The target is 3-hydroxyacyl-ACP dehydratase from a Bacteroidales bacterium.

Target sequence: MLKDDFYSLVEGTCDTEGNYLCKLRLNASHEIYQAHFPGNPITPGACIVQIAKELSELMIDKSIIITEIKNLKFIHVIVPHEFPEVNFQLALTRKEEDEIFSAKVLVFAGEMVFAKCNFCYLTIRG

Starting nanobody, numbered sequentially like the target: EVQLQASGGGLVQAGGSLRLSCAASRSIVGKKNMGWYRQAPGKQRELVASILSTGFLMYPDSVKGRFAISRDNAENTVYLQMNSLKPEDTAVYYCNTPPPVFGPFWGQGTQVTVSS

Modelled complex:
């Protein structure tokens, strides 16, 4: 779990349609940044996906299992000293007939887009 | 079964304030995400405030800065402080878990009417 260690949720908004906008503060002093990479801290792509999973779990109040990752694109690197706060826009949708849920994730700060990620998931009763 | 009972509505002039209360029949406040919803006649029910189990607060832009959700875990109660009320805030207000799991948990709601 990266929440409250690698990042913290600073601000968020939601609607009744499953759209969420979450502003996060990255921990630039975290040991992950010391390892990835020494002298050149870059937010790992795996951390971006893990953050998206954790935020989704928080918003739906249930644990999830990602079953498929679609359309994953890393457009610009996130250097935590240059971008200490980043936004995760989550659109969480549900297809009741197949019990398959999907998430569309946009990661950005201002006009800078860092990543796009779509994934499918199943929920575990919380 | 969990029952949620909203109260504290009434008639108020524009610019006024009201405080709504939501009592839960079981100890869920502080353990589950809680929220306030409203529904005006002929419109869909919409979320207007959320407090996550962690204590984190969320509001849509239409009420941000005017509405404040809070909770008292010991009293198993959630509150909605509504300030600077506008006629468009007129609705029946409900509390539930966001997202709501089942429709029957909506309860009766409480009417808020804001006159111009």
């Amino acid at each position: 779990m990266l929440k409250d260690d690698f990042y913290s949720l600073v601000e968020g908004t939601c609607d009744t349609e499953g759209n969420y906008l979450c502003k996060l503060r990255l921990n630039a002093s975290h040991e992950i940044y010391q390892a990835h990479f020494p002298g050149n801290p870059i937010t790992p792509g795996a951390c971006i996906v893990q953050i998206a999973k954790e935020l989704s779990e928080l918003m739906i109040d249930k644990s999830i299992i990602i079953t498929e990752i679609k359309n994953l694109k890393f457009i610009h690197v996130i250097v935590p000293h240059e971008f200490p706060e980043v936004n995760f826009q989550l659109a969480l949708t549900r297809k009741e007939e197949d019990e398959i849920f999907s998430a569309k994730v946009l990661v950005f700060a201002g006009e800078m887009v860092f990543a796009k990620c779509n994934f499918c998931y199943l929920t575990i009763r919380g | 079964e969990v029952q949620l009972q909203a109260s504290g509505g009434g008639l108020v002039q524009a610019g006024g304030s009201l405080r709504l209360s939501c009592a839960a029949s079981r100890s869920i406040v502080g353990k589950k995400n809680m929220g306030w919803y409203r529904q005006a006649p002929g419109k869909q029910r919409e979320l207007v405030a959320s407090i996550l189990s962690t204590g984190f607060l969320m509001y849509p832009d239409s009420v941000k800065g005017r509405f404040a959700i809070s909770r008292d875990n010991a009293e198993n109660t959630v509150y909605l402080q509504m300030n600077s009320l506008k006629p468009e805030d007129t609705a029946v207000y409900y509390c539930n878990t966001p997202p709501p799991v089942f429709g029957p948990f909506w309860g009766q709601g409480t009417q808020v009417t804001v006159s111009s």

All structures and outcomes here come from computation, not from measurements of binding.

The first mutant combines N33L, T54L, F56I and Y59V, and its predicted affinity is far lower than that of the starting design, which remains the running best. No reliable pose emerges. In the starting complex, binder N33 in CDR1 hydrogen-bonds to the backbone of target L58, while binder F56 in CDR2 lies against target residues L9 to G12. Leucine cannot make that side-chain bond, and isoleucine offers less surface than phenylalanine, so either change could be responsible.

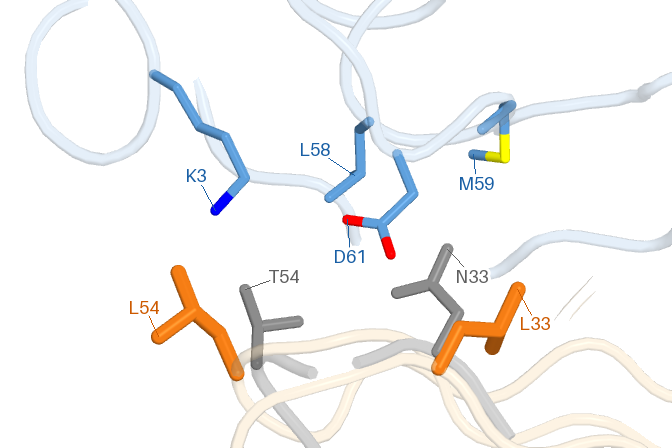
N33L and T54L, overlaid on the earlier pose near target K3, L58, M59 and D61, with old side chains gray, new ones orange and target residues blue. Dashes in these pictures mark polar contacts in a single prediction; the text counts only contacts that most of the models share.

The set K32Y, N33Y, F56Y and P98V is predicted to be severely damaging, leaving no convincing pose. Binder K32 and P98 only graze the target, so suspicion falls more on the bulky ring replacing N33 and the hydroxyl added to F56.

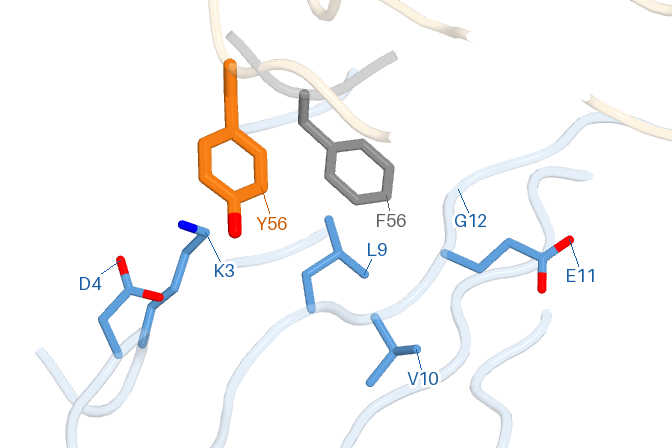
F56Y beside target L9, V10, E11 and G12.

With N33F, L52M, F56P and L57F, predicted affinity falls sharply and the placement is uncertain. The replacements remove the polar side chain of N33 and the ring of F56, and reshape binder L52, which rests against target L58.

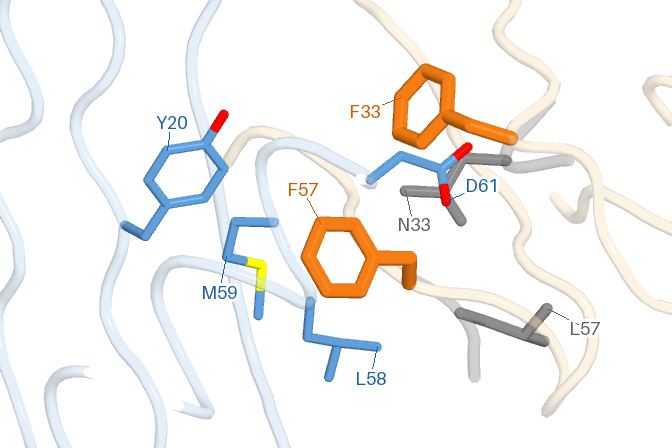
N33F and L57F, overlaid on the earlier pose near target Y20, L58, M59 and D61.

The double mutant N33M, F56I also underperforms badly in silico and has no dependable pose. Since only these positions change, at least one appears to matter greatly. Methionine is flexible, but it cannot replace an amide as a hydrogen-bond donor.

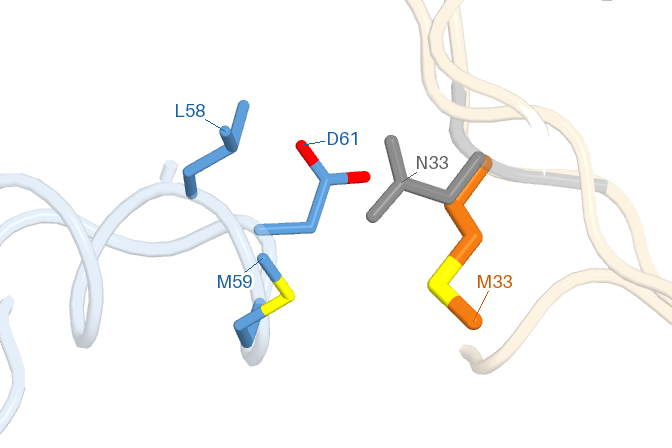
N33M, overlaid on the earlier pose near target L58, M59 and D61.

Pairing L52Y with M58F is predicted to be very harmful, and the binder finds no settled position. Binder M58 normally fits against target G12, T13, C14 and M59, and binder L52 against target L58. Rigid rings may crowd places that aliphatic chains fill well.

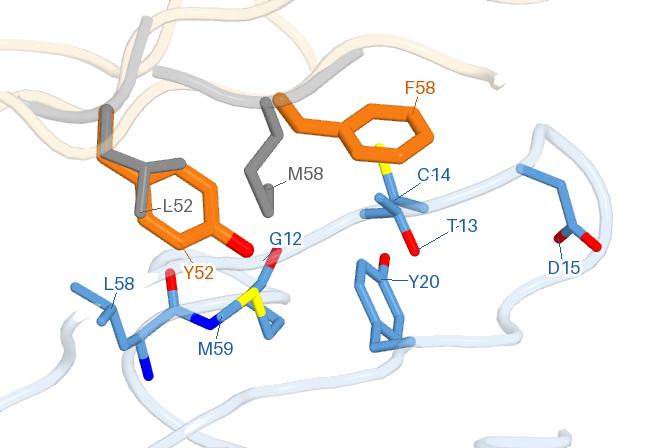
M58F and L52Y, overlaid on the earlier pose near target G12 to D15, Y20, L58 and M59.

Predicted affinity is much lower for K32H, F56Y, Y59W and P98Q, again without a credible pose. Only F56 had substantial contacts, which casts suspicion on tyrosine there, although the other replacements could disturb the loops.

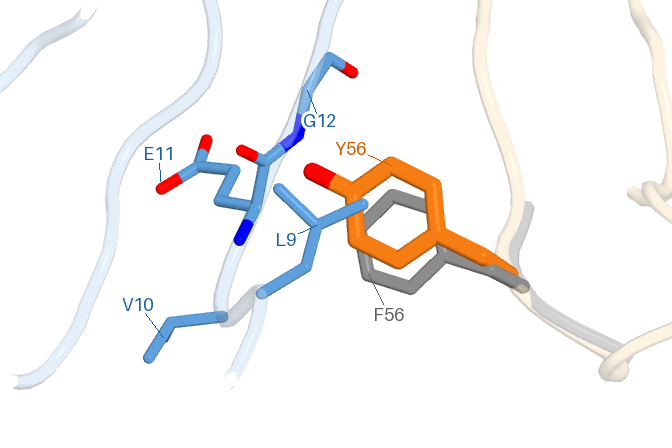
F56Y, overlaid on the earlier pose near target L9 to G12.

The pair K32R and P104E is predicted to be advantageous and becomes the running best. Binder K32 only brushed target D61, whereas arginine, with its longer reach and broad charged group, forms a salt bridge to it. Position 104 in CDR3 has no persistent contact before or after. The bridge is the likelier explanation, though neither replacement is tested alone.

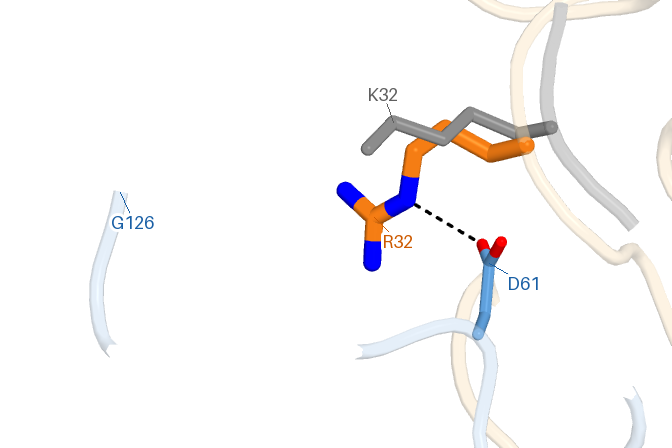
K32R with target D61 and G126.

Applied to this design, R32Y, S53L, T54S and P99L lower predicted affinity steeply and yield no trustworthy pose. Tyrosine cannot keep the new salt bridge, and leucine at 99 loosens the backbone where binder P99 meets target I60. Both may contribute.

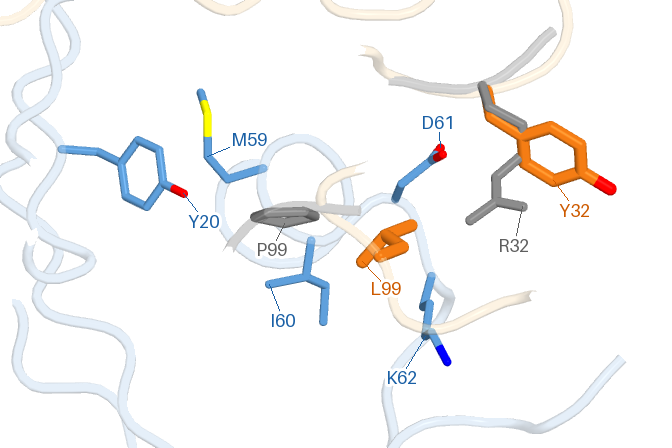
P99L and R32Y, overlaid on the earlier pose near target Y20 and M59 to K62.

The mutant carrying L52V, F56Y, P100M and F102I underperforms by a wide margin in silico, with its pose unresolved. Valine shortens the side chain lying on target L58 and M59, while isoleucine replaces the CDR3 ring lying on target I60 and F101. The alteration of binder F56 further obscures the cause.

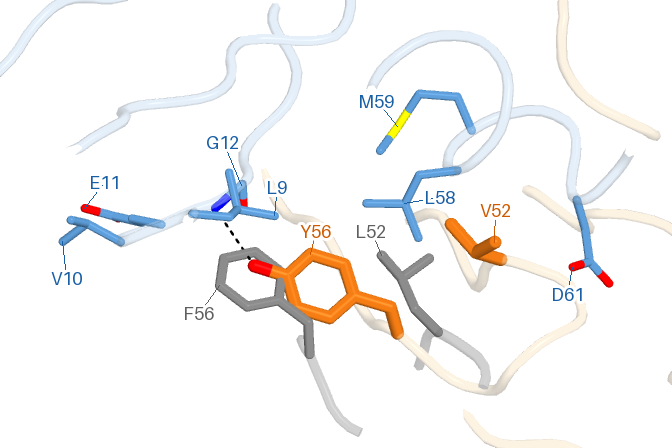
F56Y and L52V near target L9 to G12, L58, M59 and D61.

With L57P and F102D, predicted affinity rises greatly, and both enter the running best. Binder position 102 trades hydrophobic contact with target I60 and F101 for a salt bridge to target R94, suggesting that an acid suits this spot. Proline at 57 skims target G12 just as leucine did, but may stiffen CDR2. Framework residue L47 also gains a backbone hydrogen bond to target T16.

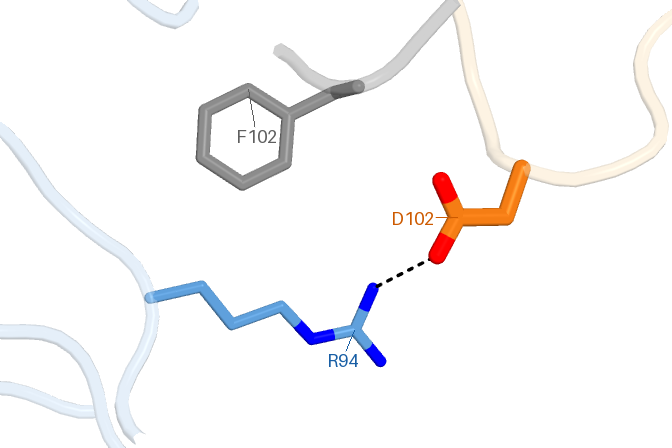
F102D beside target R94, with the earlier binder overlaid on the new pose.

The replacements L52Q and F56W are predicted to be highly damaging, and no clear pose survives. Glutamine brings a polar group to the hydrophobic target pair L58 and M59, and tryptophan may be too large where phenylalanine covers target L9 to E11.

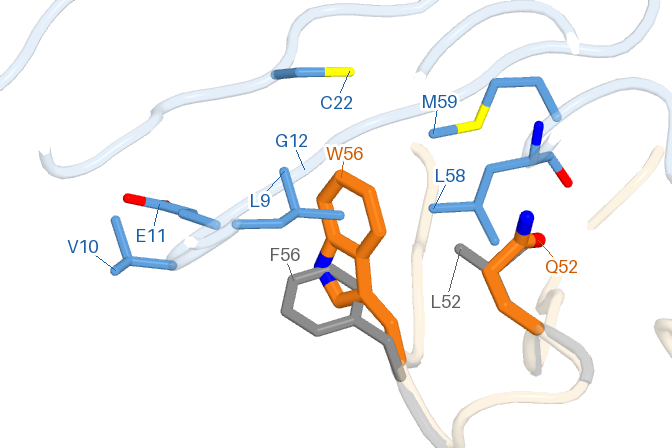
F56W and L52Q, overlaid on the earlier pose near target L9 to G12, L58 and M59.

Remodelling CDR3 with P98G, P99S, V101I and G103P is predicted to be helpful, and all four are carried forward. Binder V101 had no lasting contact, but isoleucine nestles against target I60, L92, T93 and F101. Serine at 99 keeps the contact with target I60, while G98 and P103 make no stable contacts. Binder D102 adds a salt bridge to target K62, and binder P100 settles on target T16. Moving the prolines plausibly reshapes the loop, so isoleucine cannot take sole credit.

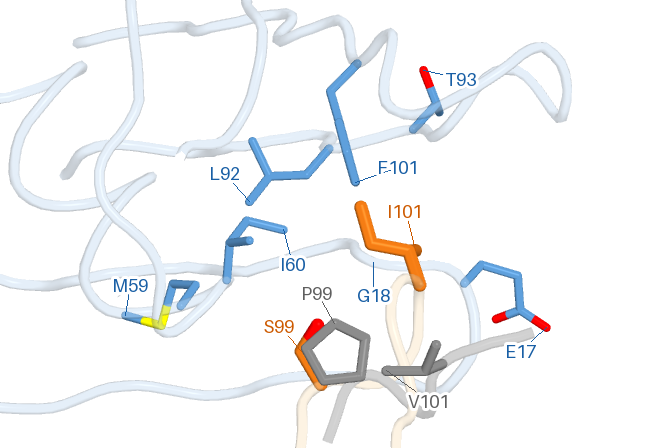
V101I and P99S near target I60, L92, T93 and F101, with the earlier binder overlaid on the new pose.

For S99A with I101P, predicted affinity is lower than for the running best. Both positions lose their hold on target I60, although proline still meets target L92, T93 and F101. New links from binder P100 to target Y20 and binder E104 to target K62 apparently fail to compensate, which suggests that covering I60 matters.

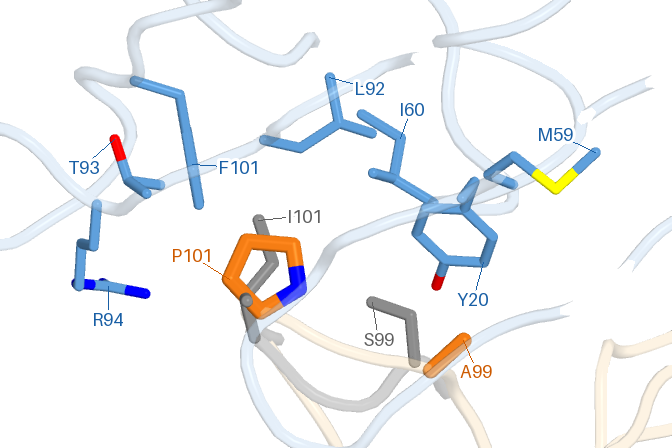
I101P and S99A near target Y20, M59, I60, L92, T93 and F101.

The combination F56G and D102S is predicted to be harmful. Glycine gives up the contacts with target L9 to E11, and the salt bridge from binder K64 to target E11 disappears. Serine offers one hydrogen bond to target K62 in place of bridges to K62 and R94. A pose persists, so the ring at 56 is not indispensable for docking in this background.

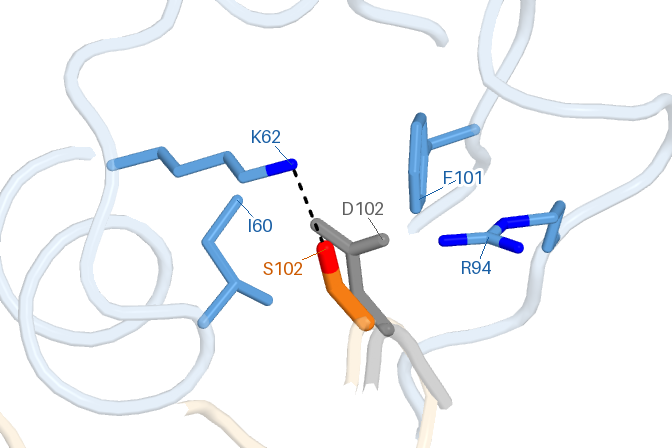
D102S near target I60, K62, R94 and F101.

With F56L, P57E, P100L and D102G, predicted affinity falls a long way. Leucine at 56 reaches target L9 and E11 but misses V10, and glycine at 102 forfeits both salt bridges. Binder N33 loses its bond to the backbone of target M59, and binder L47 leaves target C14 and D15. The shift of position 100 from target T16 to Y20 seems a poor exchange for these losses.

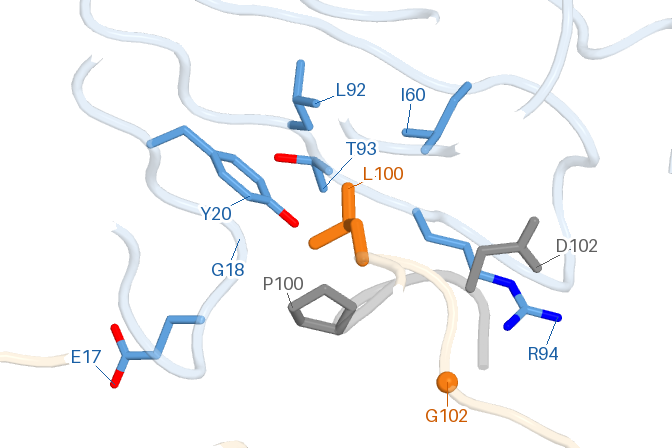
P100L and D102G near target E17, G18, Y20, I60 and L92 to R94.

The mutant N33R, F56W, Y59V and P100L underperforms heavily in silico and gives no reliable pose. Arginine can donate hydrogen bonds but is probably too long to mimic asparagine against the backbone of target L58 and M59. Binder Y59 bonds to target C14 through its backbone, which valine could in principle preserve, and the changes at 56 and 100 leave the blame uncertain.

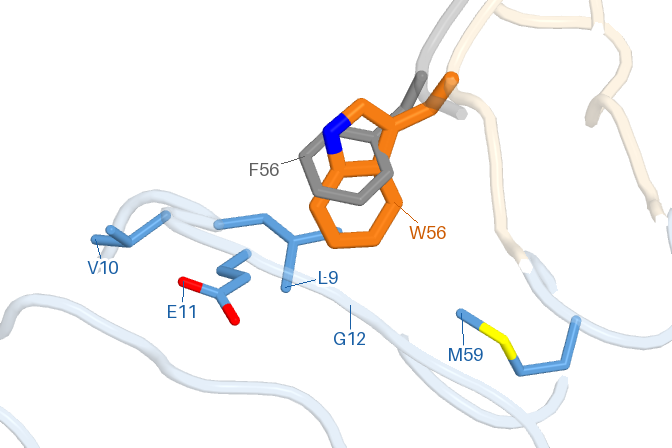
F56W near target L9 to G12 and M59.

The best design overall carries K32R, L57P, P98G, P99S, V101I, F102D, G103P and P104E. Its predicted affinity is far higher than the starting design's, and its interface is modelled with confidence.

Final sequence: EVQLQASGGGLVQAGGSLRLSCAASRSIVGKRNMGWYRQAPGKQRELVASILSTGFPMYPDSVKGRFAISRDNAENTVYLQMNSLKPEDTAVYYCNTGSPIDPEFWGQGTQVTVSS

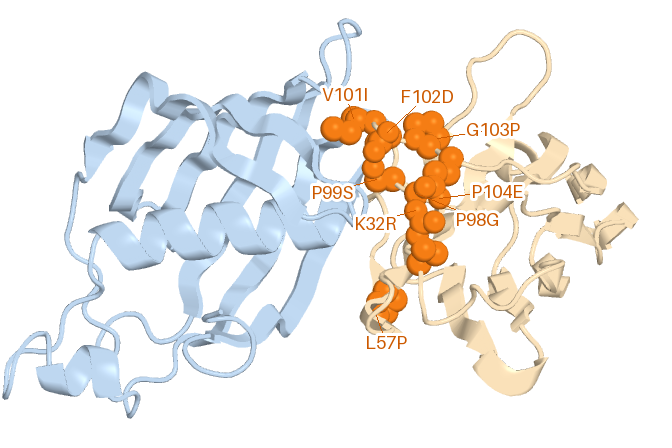
The final complex, with the target pale blue, the binder pale orange and side chains that differ from the start as orange spheres.

The predictions favor a binder that keeps its CDR1 and CDR2 contacts: a compact amide at 33 for the backbone of target L58 and M59, leucine at 52 against those same residues, phenylalanine at 56 over target L9 to E11, and flexible methionine at 58 beside target C14 and Y20. Binder L47 and the backbone of Y59 add support along target C14 to T16. In CDR3, they favor a branched hydrophobic side chain at 101 reaching target I60, L92, T93 and F101.

Around these contacts, the predictions favor complementary charges: binder R32 with target D61, K64 with target E11, D102 with target K62 and R94, and, in the final model, E104 with target R125. They argue against larger or nonpolar residues at 33, replacing L52 or F56, adding a ring at 58, and removing the acid at 102. Because every mutant combines replacements, these preferences remain inferences about individual positions.